Client: The target is a ubiquitin-like domain-containing protein from Bdelloidea: MSSKMHFLKLQIQYGGDVNELILSTNSSDPTVQELQQHIEKQLNIPTEVQRIMFKGQNLHEKPEGKLRRYGITNASLIRVVGRKQPIRR

The starting antibody Fv, its heavy (H:) and light (L:) chains each numbered sequentially, is: VH: QVQLKESGPGLVAPSQSLSITCTVSGLLLKYTLINWVRQPPGKGLEWLGMIAYKGTTAYNSTLKSRLSISKDNSKSQIFLKMNSLQTIDDARYYCVRMNLLKDIFEYWGQGTLVTVSA VL: QAVVTQESALTTSPGETVTLTCRSSTGAGMDFYLTNWVQEKPDHLFTGLIGATSNRLPGVPARFSGSLIGDKAALTITGAQTEDEAIYFCALEYENDDVFGGGTKLTVL

Structure prediction before any mutation:
Amino acid sequence: MSSKMHFLKLQIQYGGDVNELILSTNSSDPTVQELQQHIEKQLNIPTEVQRIMFKGQNLHEKPEGKLRRYGITNASLIRVVGRKQPIRR
Amino acid sequence: QVQLKESGPGLVAPSQSLSITCTVSGLLLKYTLINWVRQPPGKGLEWLGMIAYKGTTAYNSTLKSRLSISKDNSKSQIFLKMNSLQTIDDARYYCVRMNLLKDIFEYWGQGTLVTVSA
Amino acid sequence: QAVVTQESALTTSPGETVTLTCRSSTGAGMDFYLTNWVQEKPDHLFTGLIGATSNRLPGVPARFSGSLIGDKAALTITGAQTEDEAIYFCALEYENDDVFGGGTKLTVL
């Protein structure tokens, strides 16, 4: 029995830029850790230096936390702080 | 109790390299960044770079070609190397622990004075 | 690159409330940054006060608070004391750099 893929479109504010991130997961309620992993892949910001905020809430403090409990839905604007790693090398 | 102590050479000849060691005692935390910051005499603070627990580094964008930060976890030491020093690099150099979960520069070393003299 | 601006100097009196501010030159409001506040006392004694805009480090007196006021981050000292005479730096992370403000010299007379 194949698992259902779920897609959550988020707007990631990083510095002065807003980037669309598509969170694809096997769960209808993904975790902060899953969000961190997608941010690392798309923005090249290692999870260990990510700070993630939504409506005054610090998500990175609880990586196992579920995104829906923070009120995150499609098109939610999430603020990310963290240093990018150089691509290659 | 967390303590940080910088150890450096004091005097450096122009165009030579600087090496400073930060020795950290006390708590070892996964969400720890060790930052390097300097303060030239009578001036403000300038961030130099950082190293995270798993080895992620970042450097001041205007200085990055001259900087290298590394660590030895078995000795609880963090190293700053800076190349091609000139008199504009005169400063007190600090290592600073940041707790990423609270995002706060919580513990500062006493700093080590570095003077570049002809 | 980002420039972080603070008042160069402020004067207050014991028991008064004083607010120090911190502003970036970027196009984003200060609510998009995690702001740190650091105190410098003689001789080169640095102490962290506030992280993530409003989180006070344990052991820092309760009279210190961090907040947002308009487009600025703010450090408020409610009931200033003579030992609060110091230089106060704010800092934020912008792209790959931490950027410190120039520091505010607070005089308590």
């Amino acid at each position: 029995m194949s698992s259902k893929m779920h897609f959550l479109k988020l707007q990631i504010q990083y510095g002065g830029d807003v980037n669309e991130l598509i969170l694809s997961t096997n769960s209808s309620d993904p975790t902060v850790q899953e969000l961190q992993q997608h941010i690392e892949k798309q923005l090249n910001i290692p999870t260990e230096v990510q700070r993630i905020m939504f409506k005054g809430q610090n998500l990175h403090e609880k990586p196992e936390g579920k995104l829906r409990r923070y009120g995150i839905t499609n098109a939610s604007l999430i603020r990310v702080v963290g240093r990018k790693q150089p691509i290659r090398r | 109790q967390v303590q940080l102590k910088e150890s450096g050479p004091g005097l450096v000849a122009p165009s030579q390299s600087l090496s400073i060691t930060c020795t950290v005692s006390g708590l070892l935390l996964k969400y720890t960044l060790i930052n390097w910051v300097r303060q030239p005499p009578g001036k403000g603070l300038e961030w130099l770079g950082m190293i995270a627990y798993k080895g992620t580094t970042a450097y001041n964008s205007t200085l990055k070609s001259r900087l290298s930060i590394s660590k030895d976890n078995s000795k609880s030491q963090i190293f700053l190397k800076m190349n091609s020093l000139q008199t504009i690099d005169d400063a007190r150099y600090y290592c600073v622990r940041m707790n990423l979960l609270k995002d706060i520069f919580e513990y500062w070393g006493q700093g080590t004075l570095v003077t570049v003299s002809a | 690159q980002a420039v972080v601006t603070q008042e160069s100097a402020l004067t207050t009196s014991p028991g008064e409330t004083v607010t120090l501010t911190c502003r970036s030159s970027t196009g984003a409001g200060m609510d998009f940054y995690l702001t740190n506040w650091v105190q410098e006392k003689p001789d080169h004694l640095f102490t962290g006060l506030i992280g993530a805009t409003s989180n006070r480090l344990p052991g820092v007196p309760a009279r210190f608070s961090g907040s947002l006021i308009g487009d600025k981050a703010a450090l408020t000292i409610t009931g200033a004391q003579t030992e609060d005479e110091a230089i106060y730096f704010c800092a934020l992370e912008y792209e790959n750099d931490d950027v410190f403000g120039g520091g505010t010299k607070l005089t308590v007379l």

Consultant: Every structure and effect on binding here comes from computation, not experiment.

Client: Do H:p.Asp103Arg in CDR-H3 and L:p.Glu93Gln in CDR-L3 hurt or help binding?

Consultant: The parent has no reliable placement on the target, so its contacts are unknown. The mutations are predicted to hurt. Both remove negative charge, but the design is also unplaced, leaving the cause open.

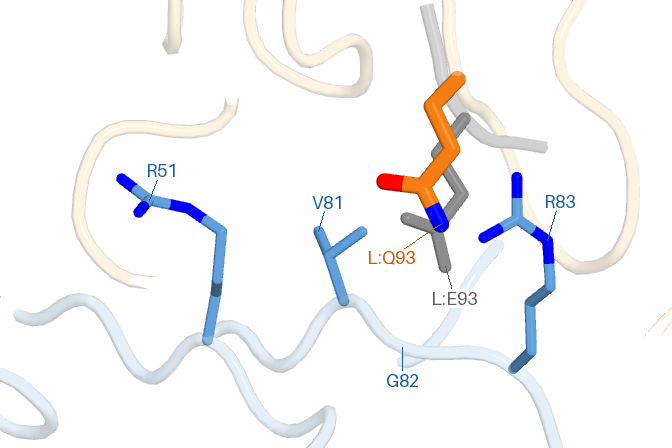
L:p.Glu93Gln with target Arg51, Val81 and Arg83, showing the old side chain in gray, the new in orange and the target in blue. Only one of the repeated predictions is pictured each time, with dashes for its possible hydrogen bonds; some don't hold up in repeat predictions, and the text doesn't count them.

Client: With L:p.Asp31Ser, L:p.Asn55Ala and L:p.Asp98Asn, one per light-chain loop, is the complex more or less stable?

Consultant: Less stable, as modelled, with no trustworthy contacts to explain it.

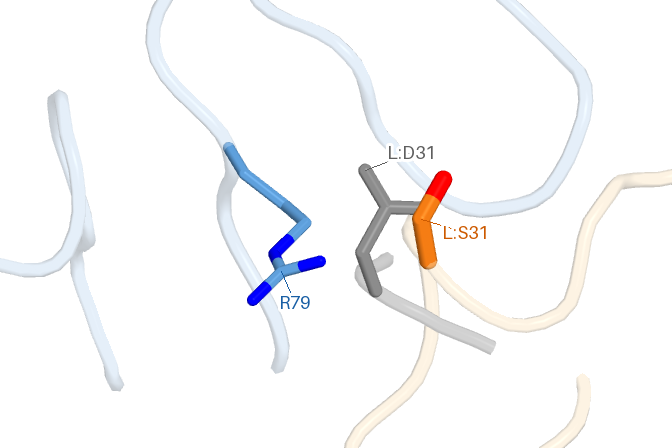
L:p.Asp31Ser with target Arg79.

Client: If we swap in L:p.Glu93Ile and L:p.Glu95Ile, does the binder hold on differently?

Consultant: It is predicted to lose hold. Hydrophobic side chains replace acids in CDR-L3, and the placement stays uncertain.

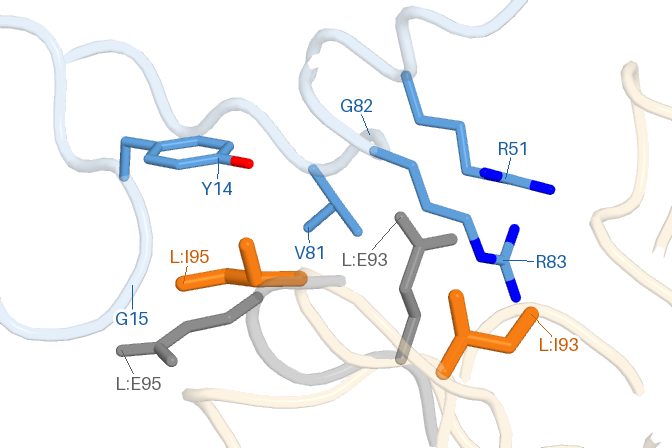
L:p.Glu93Ile and L:p.Glu95Ile with target Tyr14, Arg51 and Arg83.

Client: Does binding rise after H:p.Leu33Ile in CDR-H1 and H:p.Lys54Arg in CDR-H2?

Consultant: Predicted binding stays about flat. These conservative swaps settle no pose, and the parent stays.

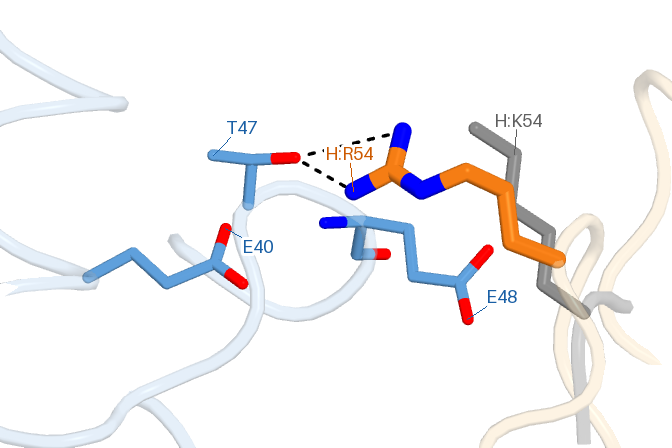
H:p.Lys54Arg with target Glu40, Thr47 and Glu48.

Client: What's the likely effect of H:p.Lys30Thr in CDR-H1 with L:p.Asp98Ser?

Consultant: A predicted loss in binding. Each removes a charge, but their effects can't be separated.

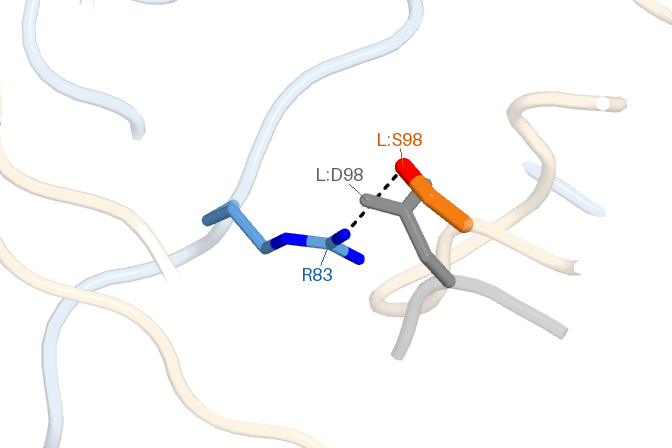
L:p.Asp98Ser with target Arg83.

Client: How do L:p.Phe32Leu in CDR-L1 and L:p.Asp98Phe change affinity?

Consultant: They are expected to lower it, again without a dependable structure to say why.

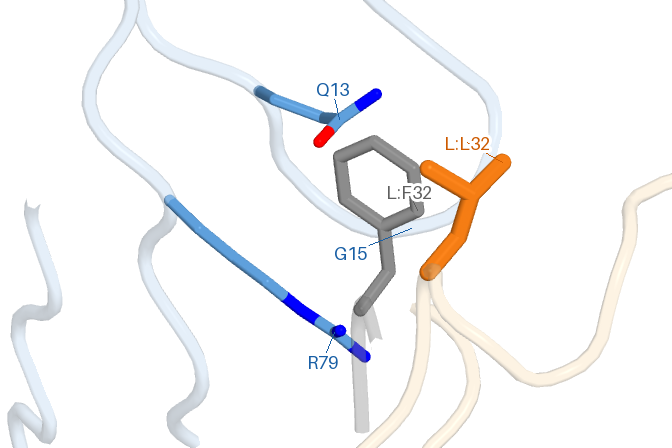
L:p.Phe32Leu with target Gln13, Gly15 and Arg79.

Client: Do L:p.Asp31Glu and L:p.Phe32Met, neighbours in CDR-L1, hurt or help?

Consultant: They are predicted to help, and this design becomes the parent. A credible pose appears: both residues make backbone hydrogen bonds to target Arg79, and L:Met32 rests against target Gln13. A longer acid beside a flexible hydrophobic side chain may let the loop settle.

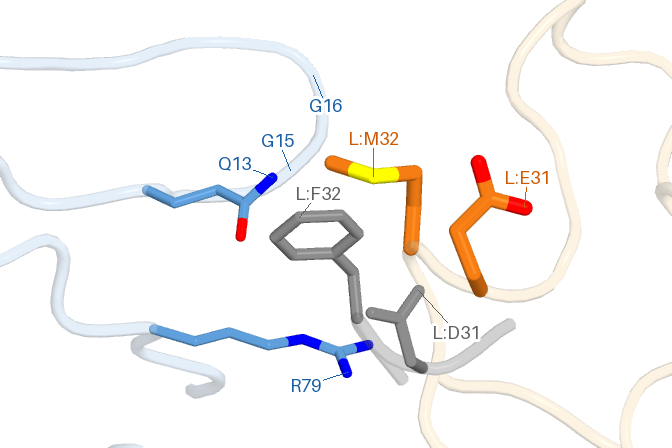
L:p.Asp31Glu and L:p.Phe32Met with target Gln13, Gly15, Gly16 and Arg79.

Client: Would L:p.Asn96Gln and L:p.Asp98Asn make the complex more or less stable?

Consultant: In the parent, L:Asn96 makes a backbone hydrogen bond to target Arg83, and L:Asp98 a salt bridge with it. The modelled complex is far less stable, and its pose becomes unreliable. Altering both partners of that arginine may unseat CDR-L3.

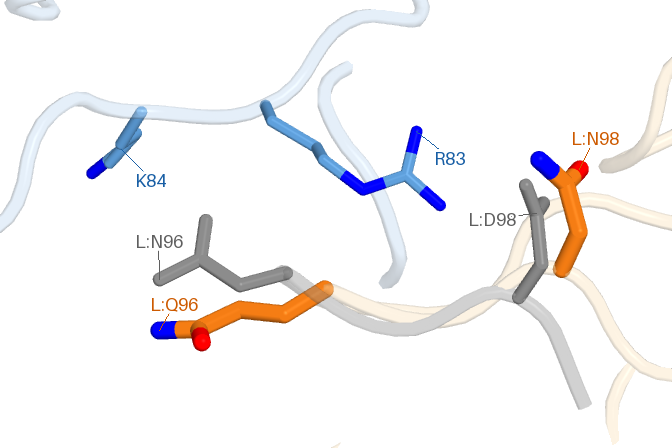
L:p.Asn96Gln and L:p.Asp98Asn with target Arg83 and Lys84.

Client: Does the binder hold on differently with H:p.Leu100Glu and L:p.Leu34Gln?

Consultant: H:Leu100 lies against target Val49 and Arg51, with a backbone hydrogen bond to His60, while L:Leu34 covers target Met53 and Val81. The prediction is a much weaker hold, with no clear placement. Polar side chains probably suit this largely hydrophobic patch poorly.

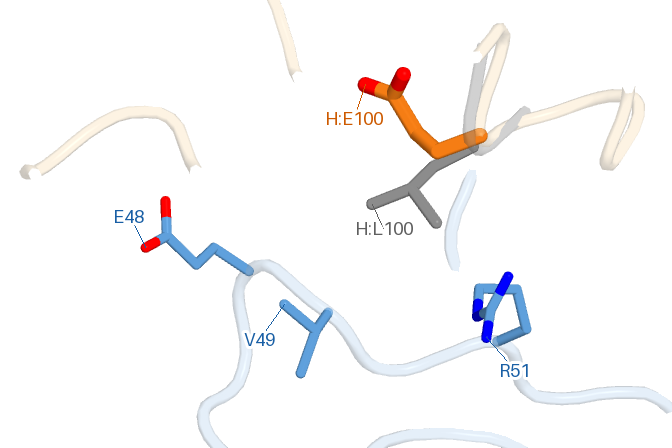
H:p.Leu100Glu laid onto the parent's pose, with target Glu48, Val49 and Arg51.

Client: Does binding rise after H:p.Lys54Arg with L:p.Asp98Gln?

Consultant: H:Lys54 leans on target Glu48 and makes a backbone hydrogen bond to it, and L:Asp98 pairs with target Arg83. Predicted binding falls sharply, and the pose dissolves into uncertainty. H:Arg54 was part of a neutral design earlier, which points to L:Gln98, but only weakly, since that design was unplaced.

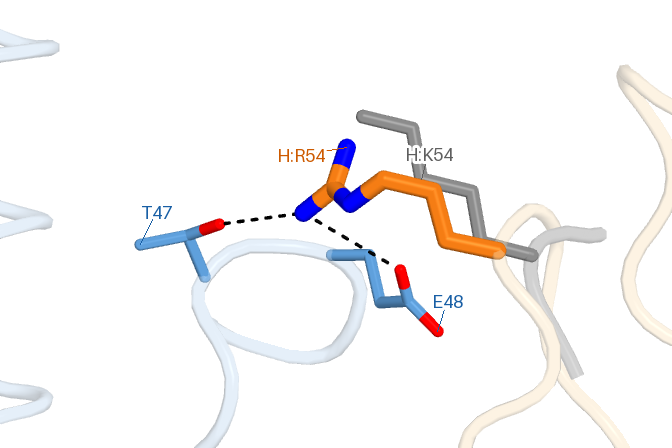
H:p.Lys54Arg with target Thr47 and Glu48.

Client: What's the likely effect of H:p.Leu33Glu and H:p.Thr57Lys?

Consultant: H:Leu33 only grazes target Val49 and Arg83, and H:Thr57, in CDR-H2, brushes target Gln85. A gain is predicted, making this the parent. H:Glu33 forms a salt bridge with target Arg83, while H:Lys57 finds no lasting partner. H:Leu101 gains backbone hydrogen bonds to target Asn58 and His60, and H:Asp103 nestles against target Arg51, though L:Met32 and L:Tyr33 lose their backbone bonds to target Arg79. The new charge pair plausibly contributes, but isn't tested alone.

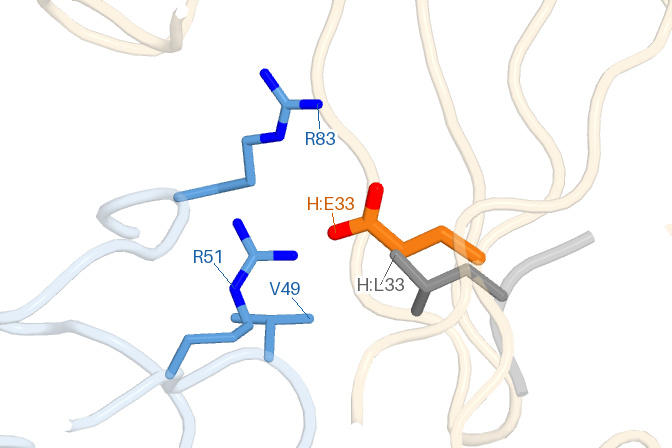
H:p.Leu33Glu with target Val49, Arg51 and Arg83.

Client: How do H:p.Asn99Lys, H:p.Glu106Asp and L:p.Met32Leu change affinity?

Consultant: The two CDR-H3 residues make no consistent target contact; L:Met32 touches target Gln13 and Gly16, with a backbone hydrogen bond to Gln13. Predicted affinity drops. L:Leu32 only skims target Gln13, Gly15 and Arg79. L:Leu34 reaches target Arg51, but CDR-H3 loses backbone bonds to target Asn58 and His60. The heavy-chain mutations, still out of contact, may reshape that loop.

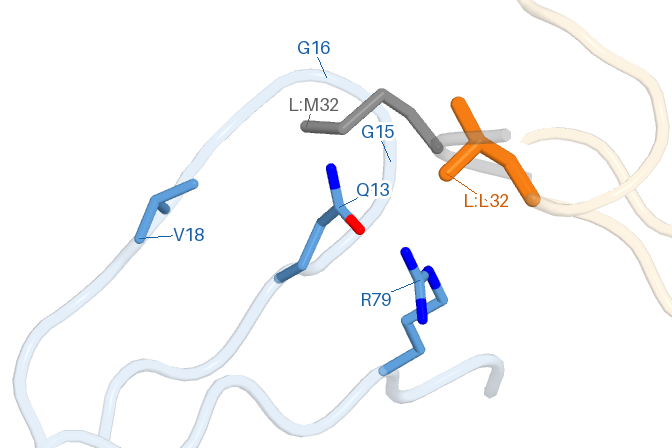
L:p.Met32Leu with target Gln13, Gly15, Gly16 and Arg79.

Client: Does L:p.Asp98Ser alone hurt or help?

Consultant: L:Asp98 still has its salt bridge with target Arg83. The mutation is predicted to help, and is carried forward. Serine hydrogen-bonds to the same arginine. With H:Glu33 and L:Glu93 nearby, another acid may be surplus. The earlier loss with this serine involved a different parent and a second mutation.

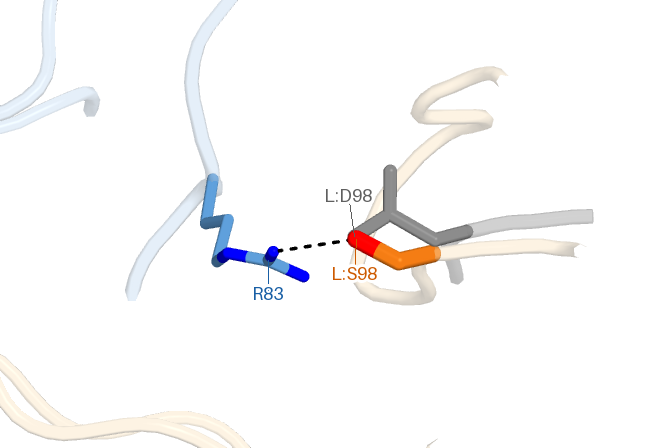
L:p.Asp98Ser with target Arg83.

Client: With H:p.Tyr53Arg, H:p.Asp103Phe and L:p.Glu93Thr, is the complex more or less stable?

Consultant: H:Tyr53 just reaches target Glu48. H:Asp103 forms a salt bridge with target Arg51, and L:Glu93 bridges both Arg51 and Arg83 while lying along Val81 and Gly82. The computed complex is far less stable, with no convincing pose. Removing both acids probably leaves target Arg51 poorly compensated.

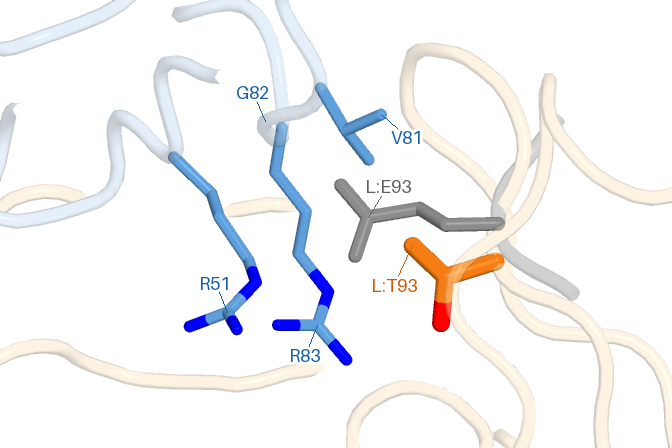
L:p.Glu93Thr with target Arg51, Val81, Gly82 and Arg83.

Client: If we swap in H:p.Tyr53Asn and L:p.Asp97Gly, does the hold change?

Consultant: The old residues only brush target Glu48 and Arg83, respectively. The binder is predicted to lose much of its hold, and can't be placed reliably. Such light contacts don't explain that; these residues may support their loops' shapes.

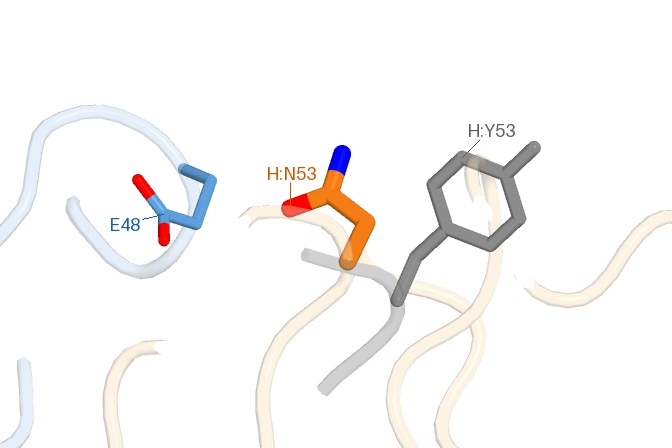
H:p.Tyr53Asn with target Glu48.

Client: Does binding rise after H:p.Asp103Asn, H:p.Ile104Tyr and L:p.Met32Leu?

Consultant: H:Asp103 pairs with target Arg51, H:Ile104 has no regular partner, and L:Met32 meets target Gln13 and Gly16. Predicted binding rises greatly, and all three are kept. H:Asn103 hydrogen-bonds to target Arg51, L:Leu32 sits against target Gln13, and H:Tyr104 makes no stable contact.

Elsewhere, H:Tyr53 gains a backbone bond to target Glu48, L:Leu34 shifts from target Met53 to Arg51, and L:Tyr94 replaces L:Tyr33 against target Gly15, while H:Leu101 releases target Asn58. The loops may seat better overall, but no single mutation earns the credit, and L:Leu32 also featured in weaker designs.

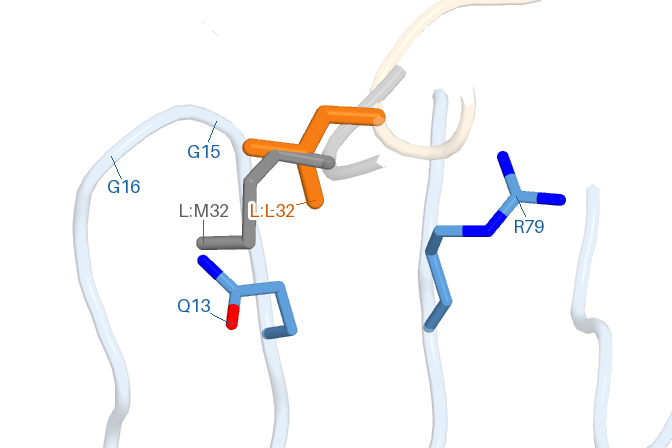
L:p.Met32Leu with target Gln13, Gly15, Gly16 and Arg79.

Client: Which design is best overall?

Consultant: That one, with a confidently modelled interface and far better predicted binding than the start: VH: QVQLKESGPGLVAPSQSLSITCTVSGLLLKYTEINWVRQPPGKGLEWLGMIAYKGTKAYNSTLKSRLSISKDNSKSQIFLKMNSLQTIDDARYYCVRMNLLKNYFEYWGQGTLVTVSA VL: QAVVTQESALTTSPGETVTLTCRSSTGAGMELYLTNWVQEKPDHLFTGLIGATSNRLPGVPARFSGSLIGDKAALTITGAQTEDEAIYFCALEYENDSVFGGGTKLTVL

It carries H:p.Leu33Glu, H:p.Thr57Lys, H:p.Asp103Asn, H:p.Ile104Tyr, L:p.Asp31Glu, L:p.Phe32Leu and L:p.Asp98Ser.

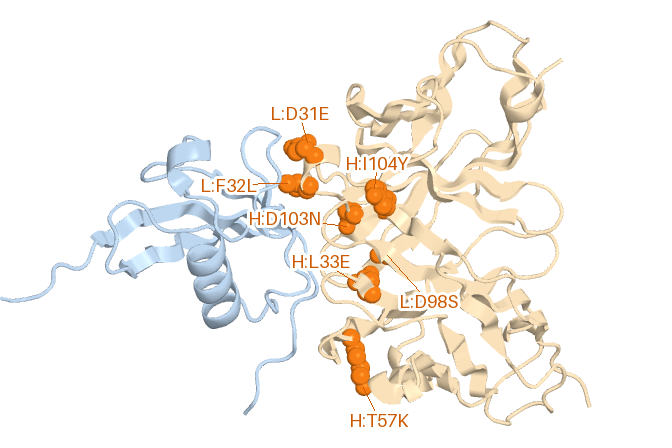
The final complex, with the target pale blue, the binder pale orange and side chains differing from the start as orange spheres.

Client: What does this target want from a binder?

Consultant: The predictions favor an acid at L:93 bridging target Arg51 and Arg83, supported by compact, neutral hydrogen-bonding partners: H:Asn103 for Arg51, and L:Asn96 and L:Ser98 for Arg83. H:Glu33 arrived with a gain, though its salt bridge isn't evident in the final model.

They also favor hydrophobic side chains at H:100 and L:34, over target Val49 and Val81, and at L:32, against target Gln13. Around that core, CDR-H2 hydrogen-bonds to target Glu48, CDR-L1 makes backbone bonds to target Arg79, and H:Leu101 and H:Lys102 meet target His60 and Glu61.

The predictions argue against replacing L:Glu93, making H:Leu100 and L:Leu34 polar, putting anything larger than serine or aspartate at L:98, or assuming that a lightly touching residue like H:Tyr53 is expendable. Each warning rests on combined mutations, so none is pinned to one position alone.